User: The target is a CSD domain-containing protein, with this sequence: MPRGTVKWFNENKGFGFIQQEDGPDVFAHFSEISGEGFKTLAEGDEVEFDIVEGDKGPKATNVVKVG

The starting binder is an antibody Fv: VH: QVQLVQSGAEVKKPGASVKVSCKAFGYTSTYYYIHWVRQAPGQGLEWVGWISPDTGVTNYAQKFQGRVTMTRDTSISTAYMELSRLRSDDTAVYYCARRELLDEEVIIWGQGTMVTVSS VL: DIQMTQSPSSVSASVGDRVTIACRASESVDDDLNWYQQRPGKAPQLLIYAATNLPSGVPSRFSGSGSGTDFTLTINSLQPEDFATYYCQQHDVRGSTFGGGTKLEIK

Computed backbone of the complex, before any changes:
Amino acid sequence: MPRGTVKWFNENKGFGFIQQEDGPDVFAHFSEISGEGFKTLAEGDEVEFDIVEGDKGPKATNVVKVG
Amino acid sequence: QVQLVQSGAEVKKPGASVKVSCKAFGYTSTYYYIHWVRQAPGQGLEWVGWISPDTGVTNYAQKFQGRVTMTRDTSISTAYMELSRLRSDDTAVYYCARRELLDEEVIIWGQGTMVTVSS
Amino acid sequence: DIQMTQSPSSVSASVGDRVTIACRASESVDDDLNWYQQRPGKAPQLLIYAATNLPSGVPSRFSGSGSGTDFTLTINSLQPEDFATYYCQQHDVRGSTFGGGTKLEIK
Repeated sequence: MPRGTVKWFNENKGFGFIQQEDGPDVFAHFSEISGEGFKTLAEGDEVEFDIVEGDKGPKATNVVKVG
Repeated sequence: QVQLVQSGAEVKKPGASVKVSCKAFGYTSTYYYIHWVRQAPGQGLEWVGWISPDTGVTNYAQKFQGRVTMTRDTSISTAYMELSRLRSDDTAVYYCARRELLDEEVIIWGQGTMVTVSS
Repeated sequence: DIQMTQSPSSVSASVGDRVTIACRASESVDDDLNWYQQRPGKAPQLLIYAATNLPSGVPSRFSGSGSGTDFTLTINSLQPEDFATYYCQQHDVRGSTFGGGTKLEIK
């Protein structure tokens, strides 16, 4: 699974971006984050995820915090 | 350009259910919510909830929790709102609205669906 | 739930006037505040997003200001097409609340 670092995440809007080591930033919606309840990420979180192509660029699915 | 077309007016009796559809025409995006907003005659706007068509995840206003169900059928680009156990004060125009996540200035409204609940 | 208090509930004004409409949130909503214009029998139209931003195609006589709890919509030099009802909306992923509306009527 690709790995990345959360670049930023806006809890009020429910989305953010994951920075990859090699490649473009990846869109992440809160509904793709593993866990219960309202899910969120923090800047600097290390994550694993799958990438799918969206109409406005790559987006993450199955996002899991690691470490 | 995206256009939202809603199902036609409905007349229901108290205790019944209504299901309103909202079909999208034009470009398909995976980065949006479909919101439902209602407006009773002569009254203000009231948010009912949203659905993410991509994931099917929903979020409902507390007032409608337990009575509203939002679904979608991605194969026909259609979102649905079903409201059960109707009361006369559910009489309203029900709007769907598509709000882009990455472009905050873009919101597209359906034409509205009048739902009348009368005994 | 966040409460949105909009004032005044109605305004009577003339073409050319400057009109100011206020919206107060019961708790801070940062800049997650939209303004809508609604003409009778029509769906609402986005007028201002993120408290201060003017969408493409919206006339520059409209402006929004504020952050946190206190927000203002200003219409400079009122035009005949501006006679409508205006709503503020707090919005985030966890929910949304509209203000009660301000009806702008011709004097």

What is the site like?

Expert: On the target, the strands contribute Trp8, Gly14, Phe15, Phe17, Phe27, His29 and Lys59. Phe30 and Ser31 are helical, and loops supply Glu11, Asn12, Lys13, Phe38, Thr40 and Lys56. It is an aromatic surface with several lysines. Numbering runs sequentially along each chain, without an antibody numbering scheme. Every structure and binding outcome discussed here is computed, not measured.

User: What does heavy-chain Leu102→Ile do?

Expert: Leu102 is in CDR-H3, and its contacts are unknown because the starting design has no reliable placement on the target. Predicted binding is essentially unchanged. Moving the side chain's branch point leaves the placement uncertain, and the start remains the running best.

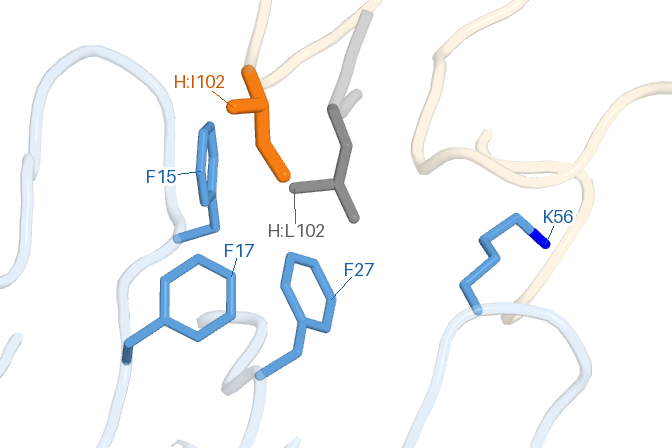
Heavy-chain Leu102→Ile, with the old side chain gray, the new one orange, and target Phe15, Phe17, Phe27 and Lys56 blue. The close-ups each come from a single predicted structure, whose polar contacts are dashed; some don't hold up in repeat predictions, and the text doesn't count them.

User: And heavy-chain Leu102→Val?

Expert: This swaps the same leucine for a smaller hydrophobic residue. It is predicted to be harmless, but offers no gain and is not kept. The binder still has no settled position.

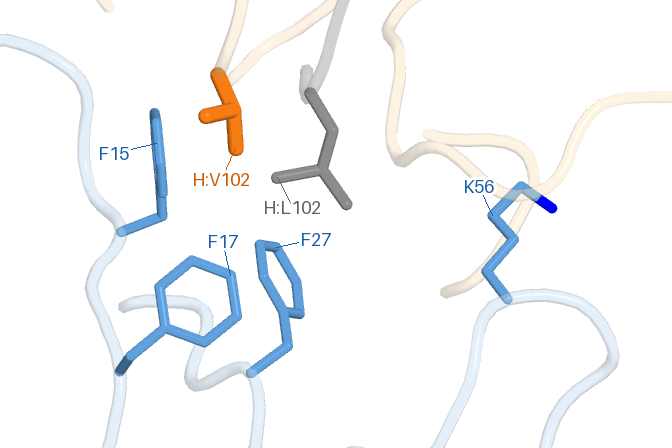
Heavy-chain Leu102→Val, with target Phe15, Phe17, Phe27 and Lys56.

User: What about heavy-chain Ser29→Asp with heavy-chain Leu101→Val?

Expert: These sit in CDR-H1 and CDR-H3, neither with known partners at this stage. The pair is predicted to be harmful and is dropped. One change adds a charge and the other trims a hydrophobic side chain, but with no dependable structure the cause stays open.

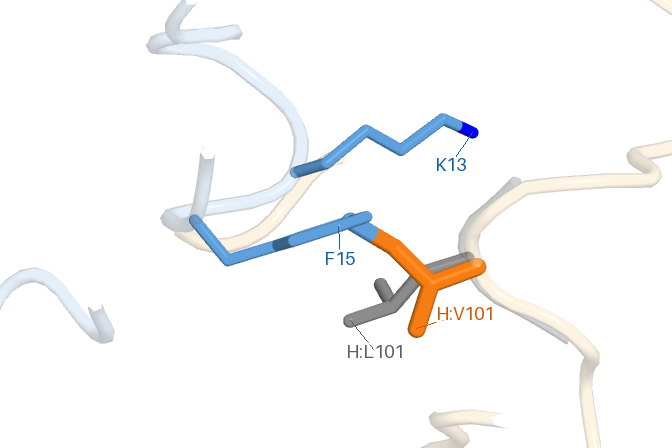
Heavy-chain Leu101→Val near target Lys13 and Phe15, with the old binder laid onto the new pose.

User: How does light-chain Asp31→Asn fare?

Expert: Asp31 belongs to CDR-L1 and has no contacts that can be assigned. Predicted binding stays about the same. The neutral asparagine makes no consistent contact with the target, which may be why the swap matters little. It is not carried forward.

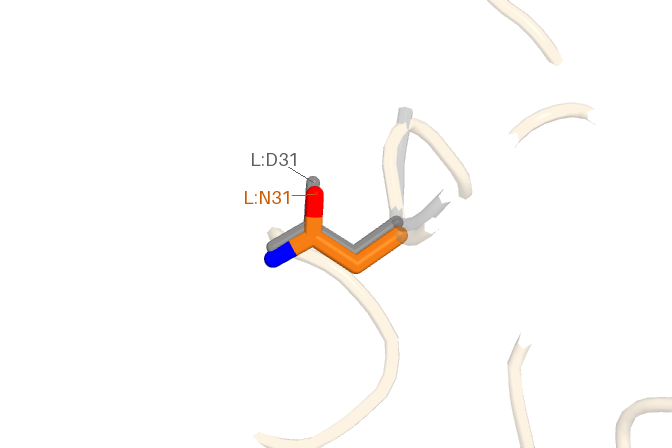
Light-chain Asp31→Asn, with no target residue close enough to draw.

User: What happens with heavy-chain Glu104→Trp and light-chain Asp92→Thr?

Expert: Both replace acidic residues, in CDR-H3 and CDR-L3 respectively, whose partners are undefined in the start. By the model, this variant is less likely to bind, so both acids stay. Its placement is also unreliable, and the effects of lost charge and added bulk cannot be separated.

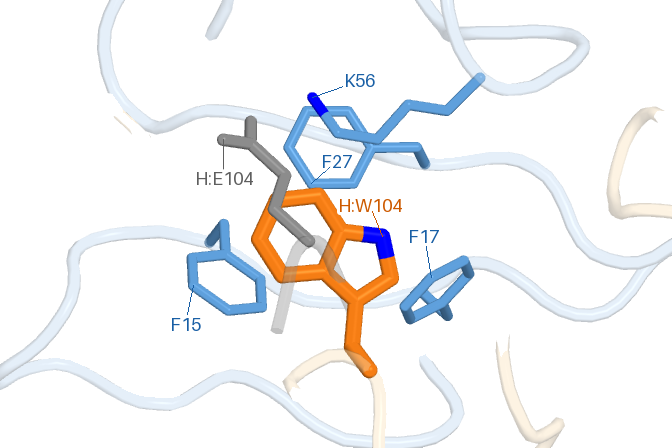
Heavy-chain Glu104→Trp near target Phe15, Phe17, Phe27 and Lys56, with the old binder laid onto the new pose.

User: And heavy-chain Glu100→Trp?

Expert: Glu100 is another CDR-H3 acid without established contacts. Replacing it is predicted to weaken binding, and the start is retained. The loop may accommodate a large ring poorly, but the modelled complex is too uncertain to tell.

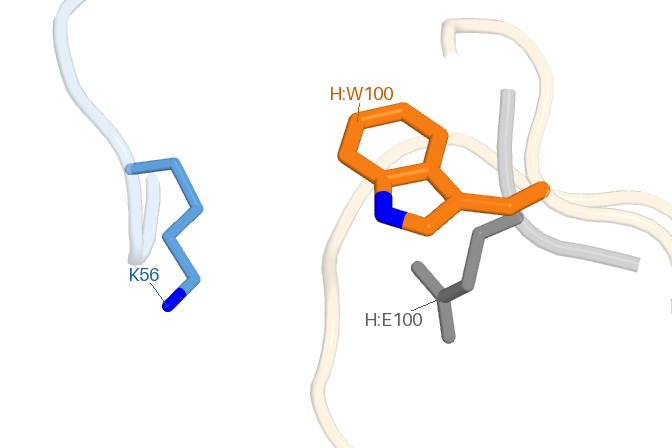
Heavy-chain Glu100→Trp, with target Lys56.

User: What about heavy-chain Thr30→Glu plus light-chain Val93→Gln?

Expert: Thr30 lies in CDR-H1 and Val93 in CDR-L3, and what they touch in the start is unclear. Predicted binding is reduced, so neither change is kept. Both replace a compact, branched side chain with a longer polar one, but no trustworthy contacts explain the result.

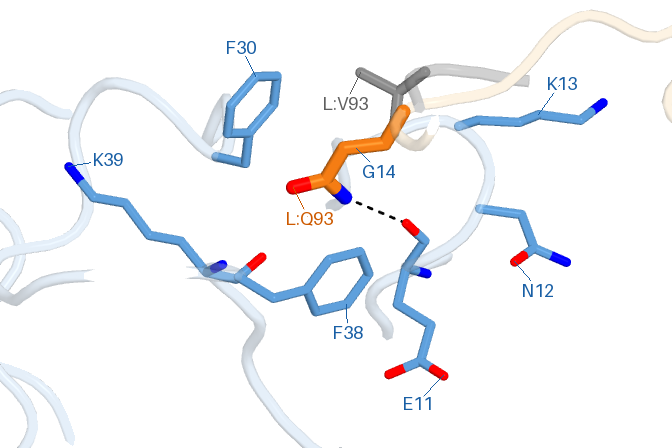
Light-chain Val93→Gln, with target residues including Asn12, Lys13, Gly14, Phe30 and Phe38.

User: What does heavy-chain Arg99→Glu do?

Expert: It reverses the charge of a CDR-H3 residue whose contacts are likewise unresolved. Predicted binding is greatly improved, and this variant becomes the running best. The binder now takes a defined position, with Glu99 forming a salt bridge to target Lys13. The likely reason is electrostatic: arginine would repel that lysine, whereas glutamate attracts it and may anchor the loop.

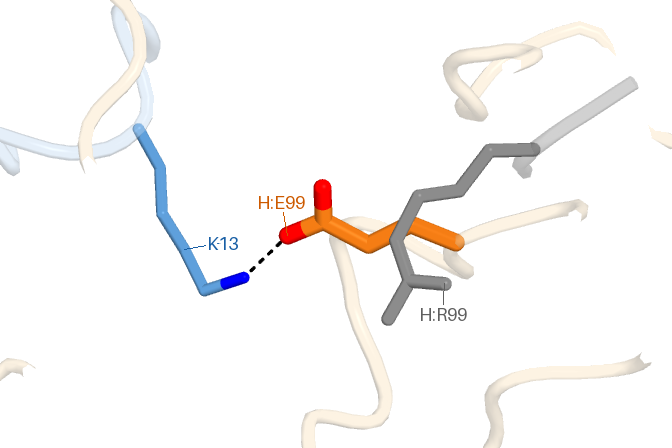
Heavy-chain Arg99→Glu, with target Lys13.

User: How about light-chain Asp92→Glu?

Expert: In the running best, this CDR-L3 aspartate rests against target Asn12. Lengthening it is predicted to be harmless, without a gain, so aspartate stays. Glutamate touches the same residue.

Elsewhere, the backbone of heavy-chain Thr28 gains a hydrogen bond to target Lys56, and heavy-chain Asp54 and Thr55 meet target Lys59 and His29 respectively. However, heavy-chain Asn59 leaves target Phe38, and light-chain Arg94 loses its hydrogen bond to the backbone of target Glu11. These shifts may roughly cancel.

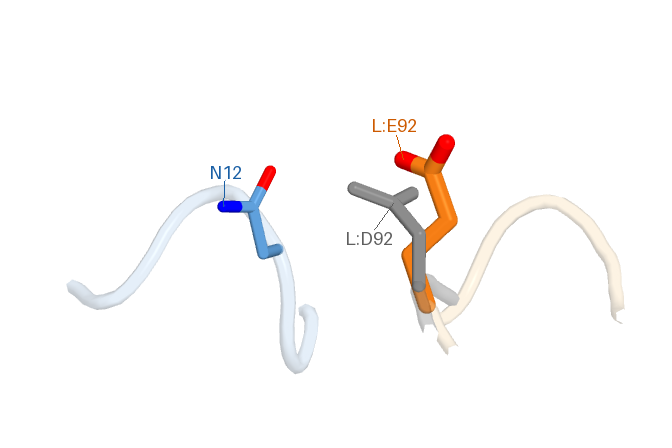
Light-chain Asp92→Glu, with target Asn12.

User: And light-chain Asp32→Asn?

Expert: Asp32, in CDR-L1, lies against target Asn12 and hydrogen-bonds to it. The change is predicted to be helpful and joins heavy-chain Glu99 in the running best. Asn32 keeps the contact, though without the hydrogen bond in this structure, while light-chain Asp92 gains one to target Asn12. Neutralizing one of two nearby acids plausibly eases their repulsion and lets the other engage the target's amide.

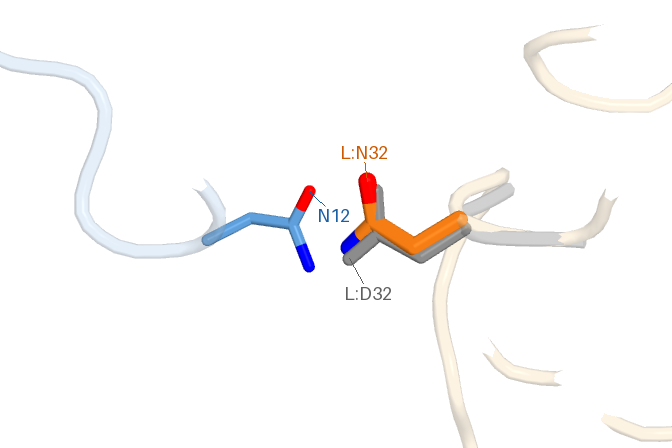
Light-chain Asp32→Asn, with target Asn12.

User: What follows from heavy-chain Thr30→Asn together with heavy-chain Tyr33→Glu?

Expert: Both are in CDR-H1. The backbone of Thr30 hydrogen-bonds to target Asp55. Tyr33 sits against target His29 and hydrogen-bonds to it and to the backbone of target Lys13. The pair is predicted to weaken binding sharply and is discarded.

The backbone of Asn30 bonds to target Lys59 instead. Glu33 keeps only the hydrogen bond to target His29, and the salt bridge from heavy-chain Glu99 to target Lys13 disappears. Heavy-chain Tyr31 gains contact with target Gly54 and Asp55, but heavy-chain Asp54 approaches the like-charged target Glu32. Losing a ring that spans target His29 and Lys13 is a plausible cause, although the tyrosine change is not tested alone.

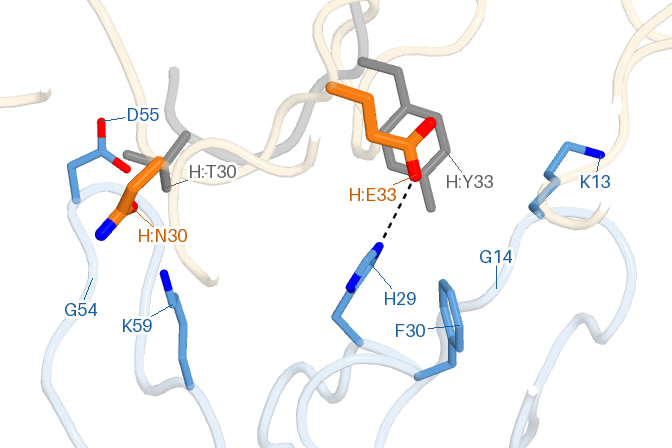
Heavy-chain Tyr33→Glu and Thr30→Asn, with target residues including Lys13, His29, Asp55 and Lys59.

User: What about heavy-chain Thr30→Lys?

Expert: The starting point is again the threonine whose backbone bonds to target Asp55. This change is predicted to be harmful, so threonine stays. That bond is gone, Lys30 lies near target Lys59, and heavy-chain Tyr31 loses its contact with that same lysine. Repulsion between the positive charges probably disturbs the loop.

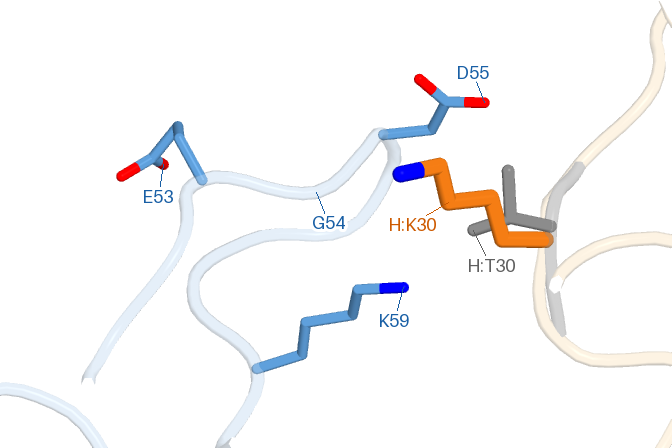
Heavy-chain Thr30→Lys, with target Glu53, Gly54, Asp55 and Lys59.

User: How do heavy-chain Ser52→Asp and light-chain His91→Leu fare?

Expert: Ser52, in CDR-H2, has no lasting target contact, while the backbone of His91, in CDR-L3, hydrogen-bonds to target Asn12. The variant is more likely to bind, by the model, and both changes enter the running best.

Asp52 forms a hydrogen bond with target His29. Leu91 has no regular target partner, and the backbone bond from heavy-chain Thr30 to target Asp55 is lost. A carboxylate is a good acceptor for a histidine ring, so the new bond may outweigh the losses. The leucine could also help within the antibody, and neither change can take sole credit.

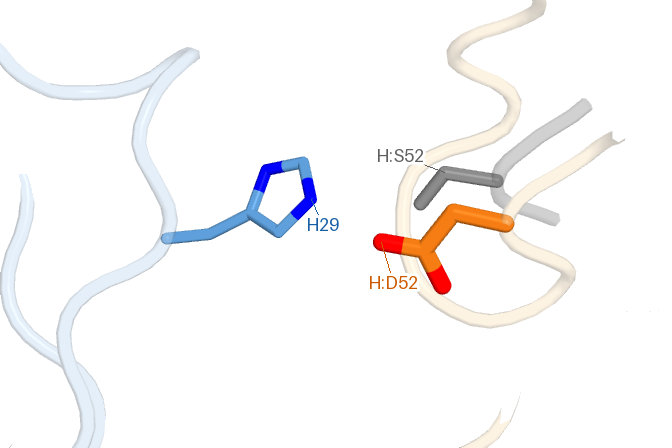
Heavy-chain Ser52→Asp, with target His29.

User: What does heavy-chain Trp50→Phe do?

Expert: Trp50, in CDR-H2, presses against target Phe30. With phenylalanine, predicted binding is reduced, and tryptophan is retained. The smaller ring no longer touches the target consistently, and light-chain Arg94 loses its bond to the backbone of target Glu11. Heavy-chain Thr30 gains hydrogen bonds to target Asp55 and Lys59, but these apparently cannot make up for the larger ring's reach.

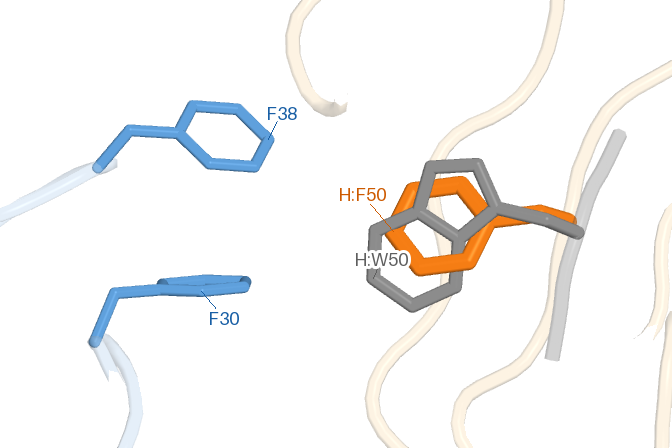
Heavy-chain Trp50→Phe, with target Phe30 and Phe38.

User: And heavy-chain Tyr31→Met?

Expert: This CDR-H1 tyrosine lies against target Phe27 and Lys56. The change is predicted to weaken binding and is not kept. Methionine touches the same residues, so the contacts alone do not explain the result. A flat, rigid ring may fit there better than a flexible chain.

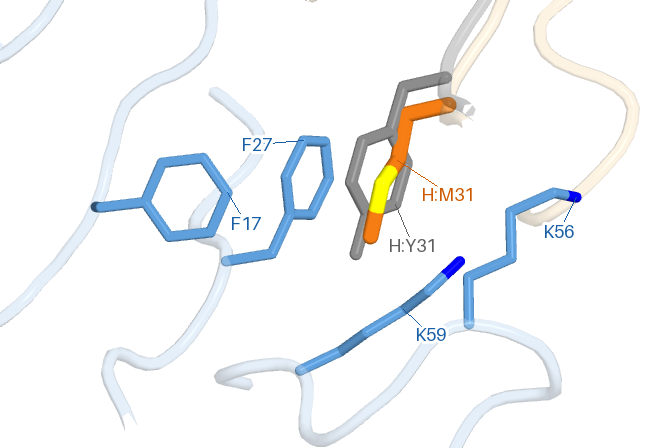
Heavy-chain Tyr31→Met, with target Phe17, Phe27, Lys56 and Lys59.

User: What about heavy-chain Thr55→Gln with light-chain Asp92→Lys?

Expert: Thr55, in CDR-H2, only grazes target His29 and Ser31, while Asp92 hydrogen-bonds to target Asn12. Together the changes are predicted to be harmful, and the running best stands.

Gln55 settles against target His29, and Lys92 touches target Asn12 without the hydrogen bond. Light-chain Val93 loses its packing and backbone pairing with target Asn12, though its backbone bonds to that residue in another way. Light-chain Arg94 takes over the pairing and meets target Gly14, while heavy-chain Glu104 leaves target Lys13. A positive charge may be unwelcome beside this lysine-bearing loop, but the glutamine's share is unknown.

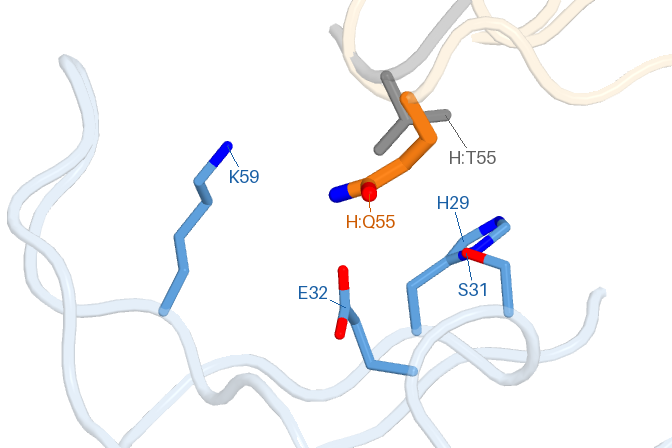
Heavy-chain Thr55→Gln, with target His29, Ser31, Glu32 and Lys59.

User: Which design is best overall?

Expert: It combines heavy-chain Ser52→Asp and Arg99→Glu with light-chain Asp32→Asn and His91→Leu. By the model it is far more likely to bind than the start, though confidence in its interface is only moderate.

Its sequence is: VH: QVQLVQSGAEVKKPGASVKVSCKAFGYTSTYYYIHWVRQAPGQGLEWVGWIDPDTGVTNYAQKFQGRVTMTRDTSISTAYMELSRLRSDDTAVYYCAREELLDEEVIIWGQGTMVTVSS VL: DIQMTQSPSSVSASVGDRVTIACRASESVDDNLNWYQQRPGKAPQLLIYAATNLPSGVPSRFSGSGSGTDFTLTINSLQPEDFATYYCQQLDVRGSTFGGGTKLEIK

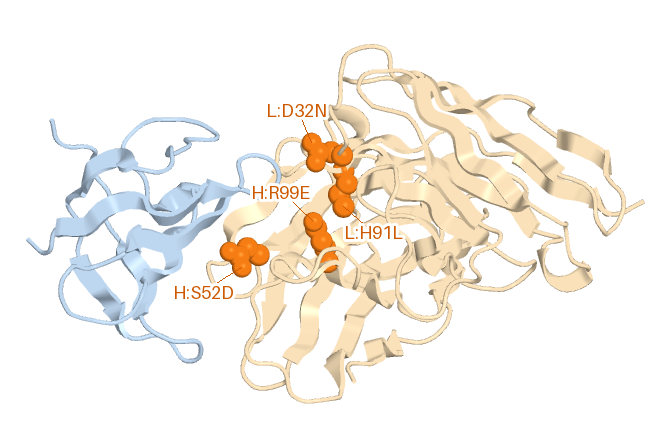
The whole final complex, with the target pale blue, the binder pale orange, and side chains that differ from the start as orange spheres.

User: What does this target want from a binder?

Expert: Above all, the predictions favor glutamate at heavy-chain 99, paired with target Lys13. Around target Asn12, they favor neutral asparagine at light-chain 32 beside an acid at light-chain 92, and both hydrogen-bond to it in the final model. Light-chain Val93 pairs backbones with target Asn12 and nestles against target Phe30 and Phe38, while light-chain Arg94 holds the backbone of target Glu11.

They also favor large aromatic side chains: heavy-chain Trp50 against target Phe30, and heavy-chain Tyr31 against target Phe27 and Lys56. Heavy-chain Tyr33 and Asp52 engage target His29, though the evidence for each comes from paired changes, with Asp52 arriving alongside light-chain Leu91. Heavy-chain Leu101 and Leu102 together cover target Phe15 and Phe17. Isoleucine and valine appear tolerated at heavy-chain 102, but are tested only in the poorly placed start.

The predictions argue against positive charges facing target Lys13 or Lys59, against shrinking or removing the interface's aromatic rings, and, less securely, against trading CDR-H3 acids for tryptophan.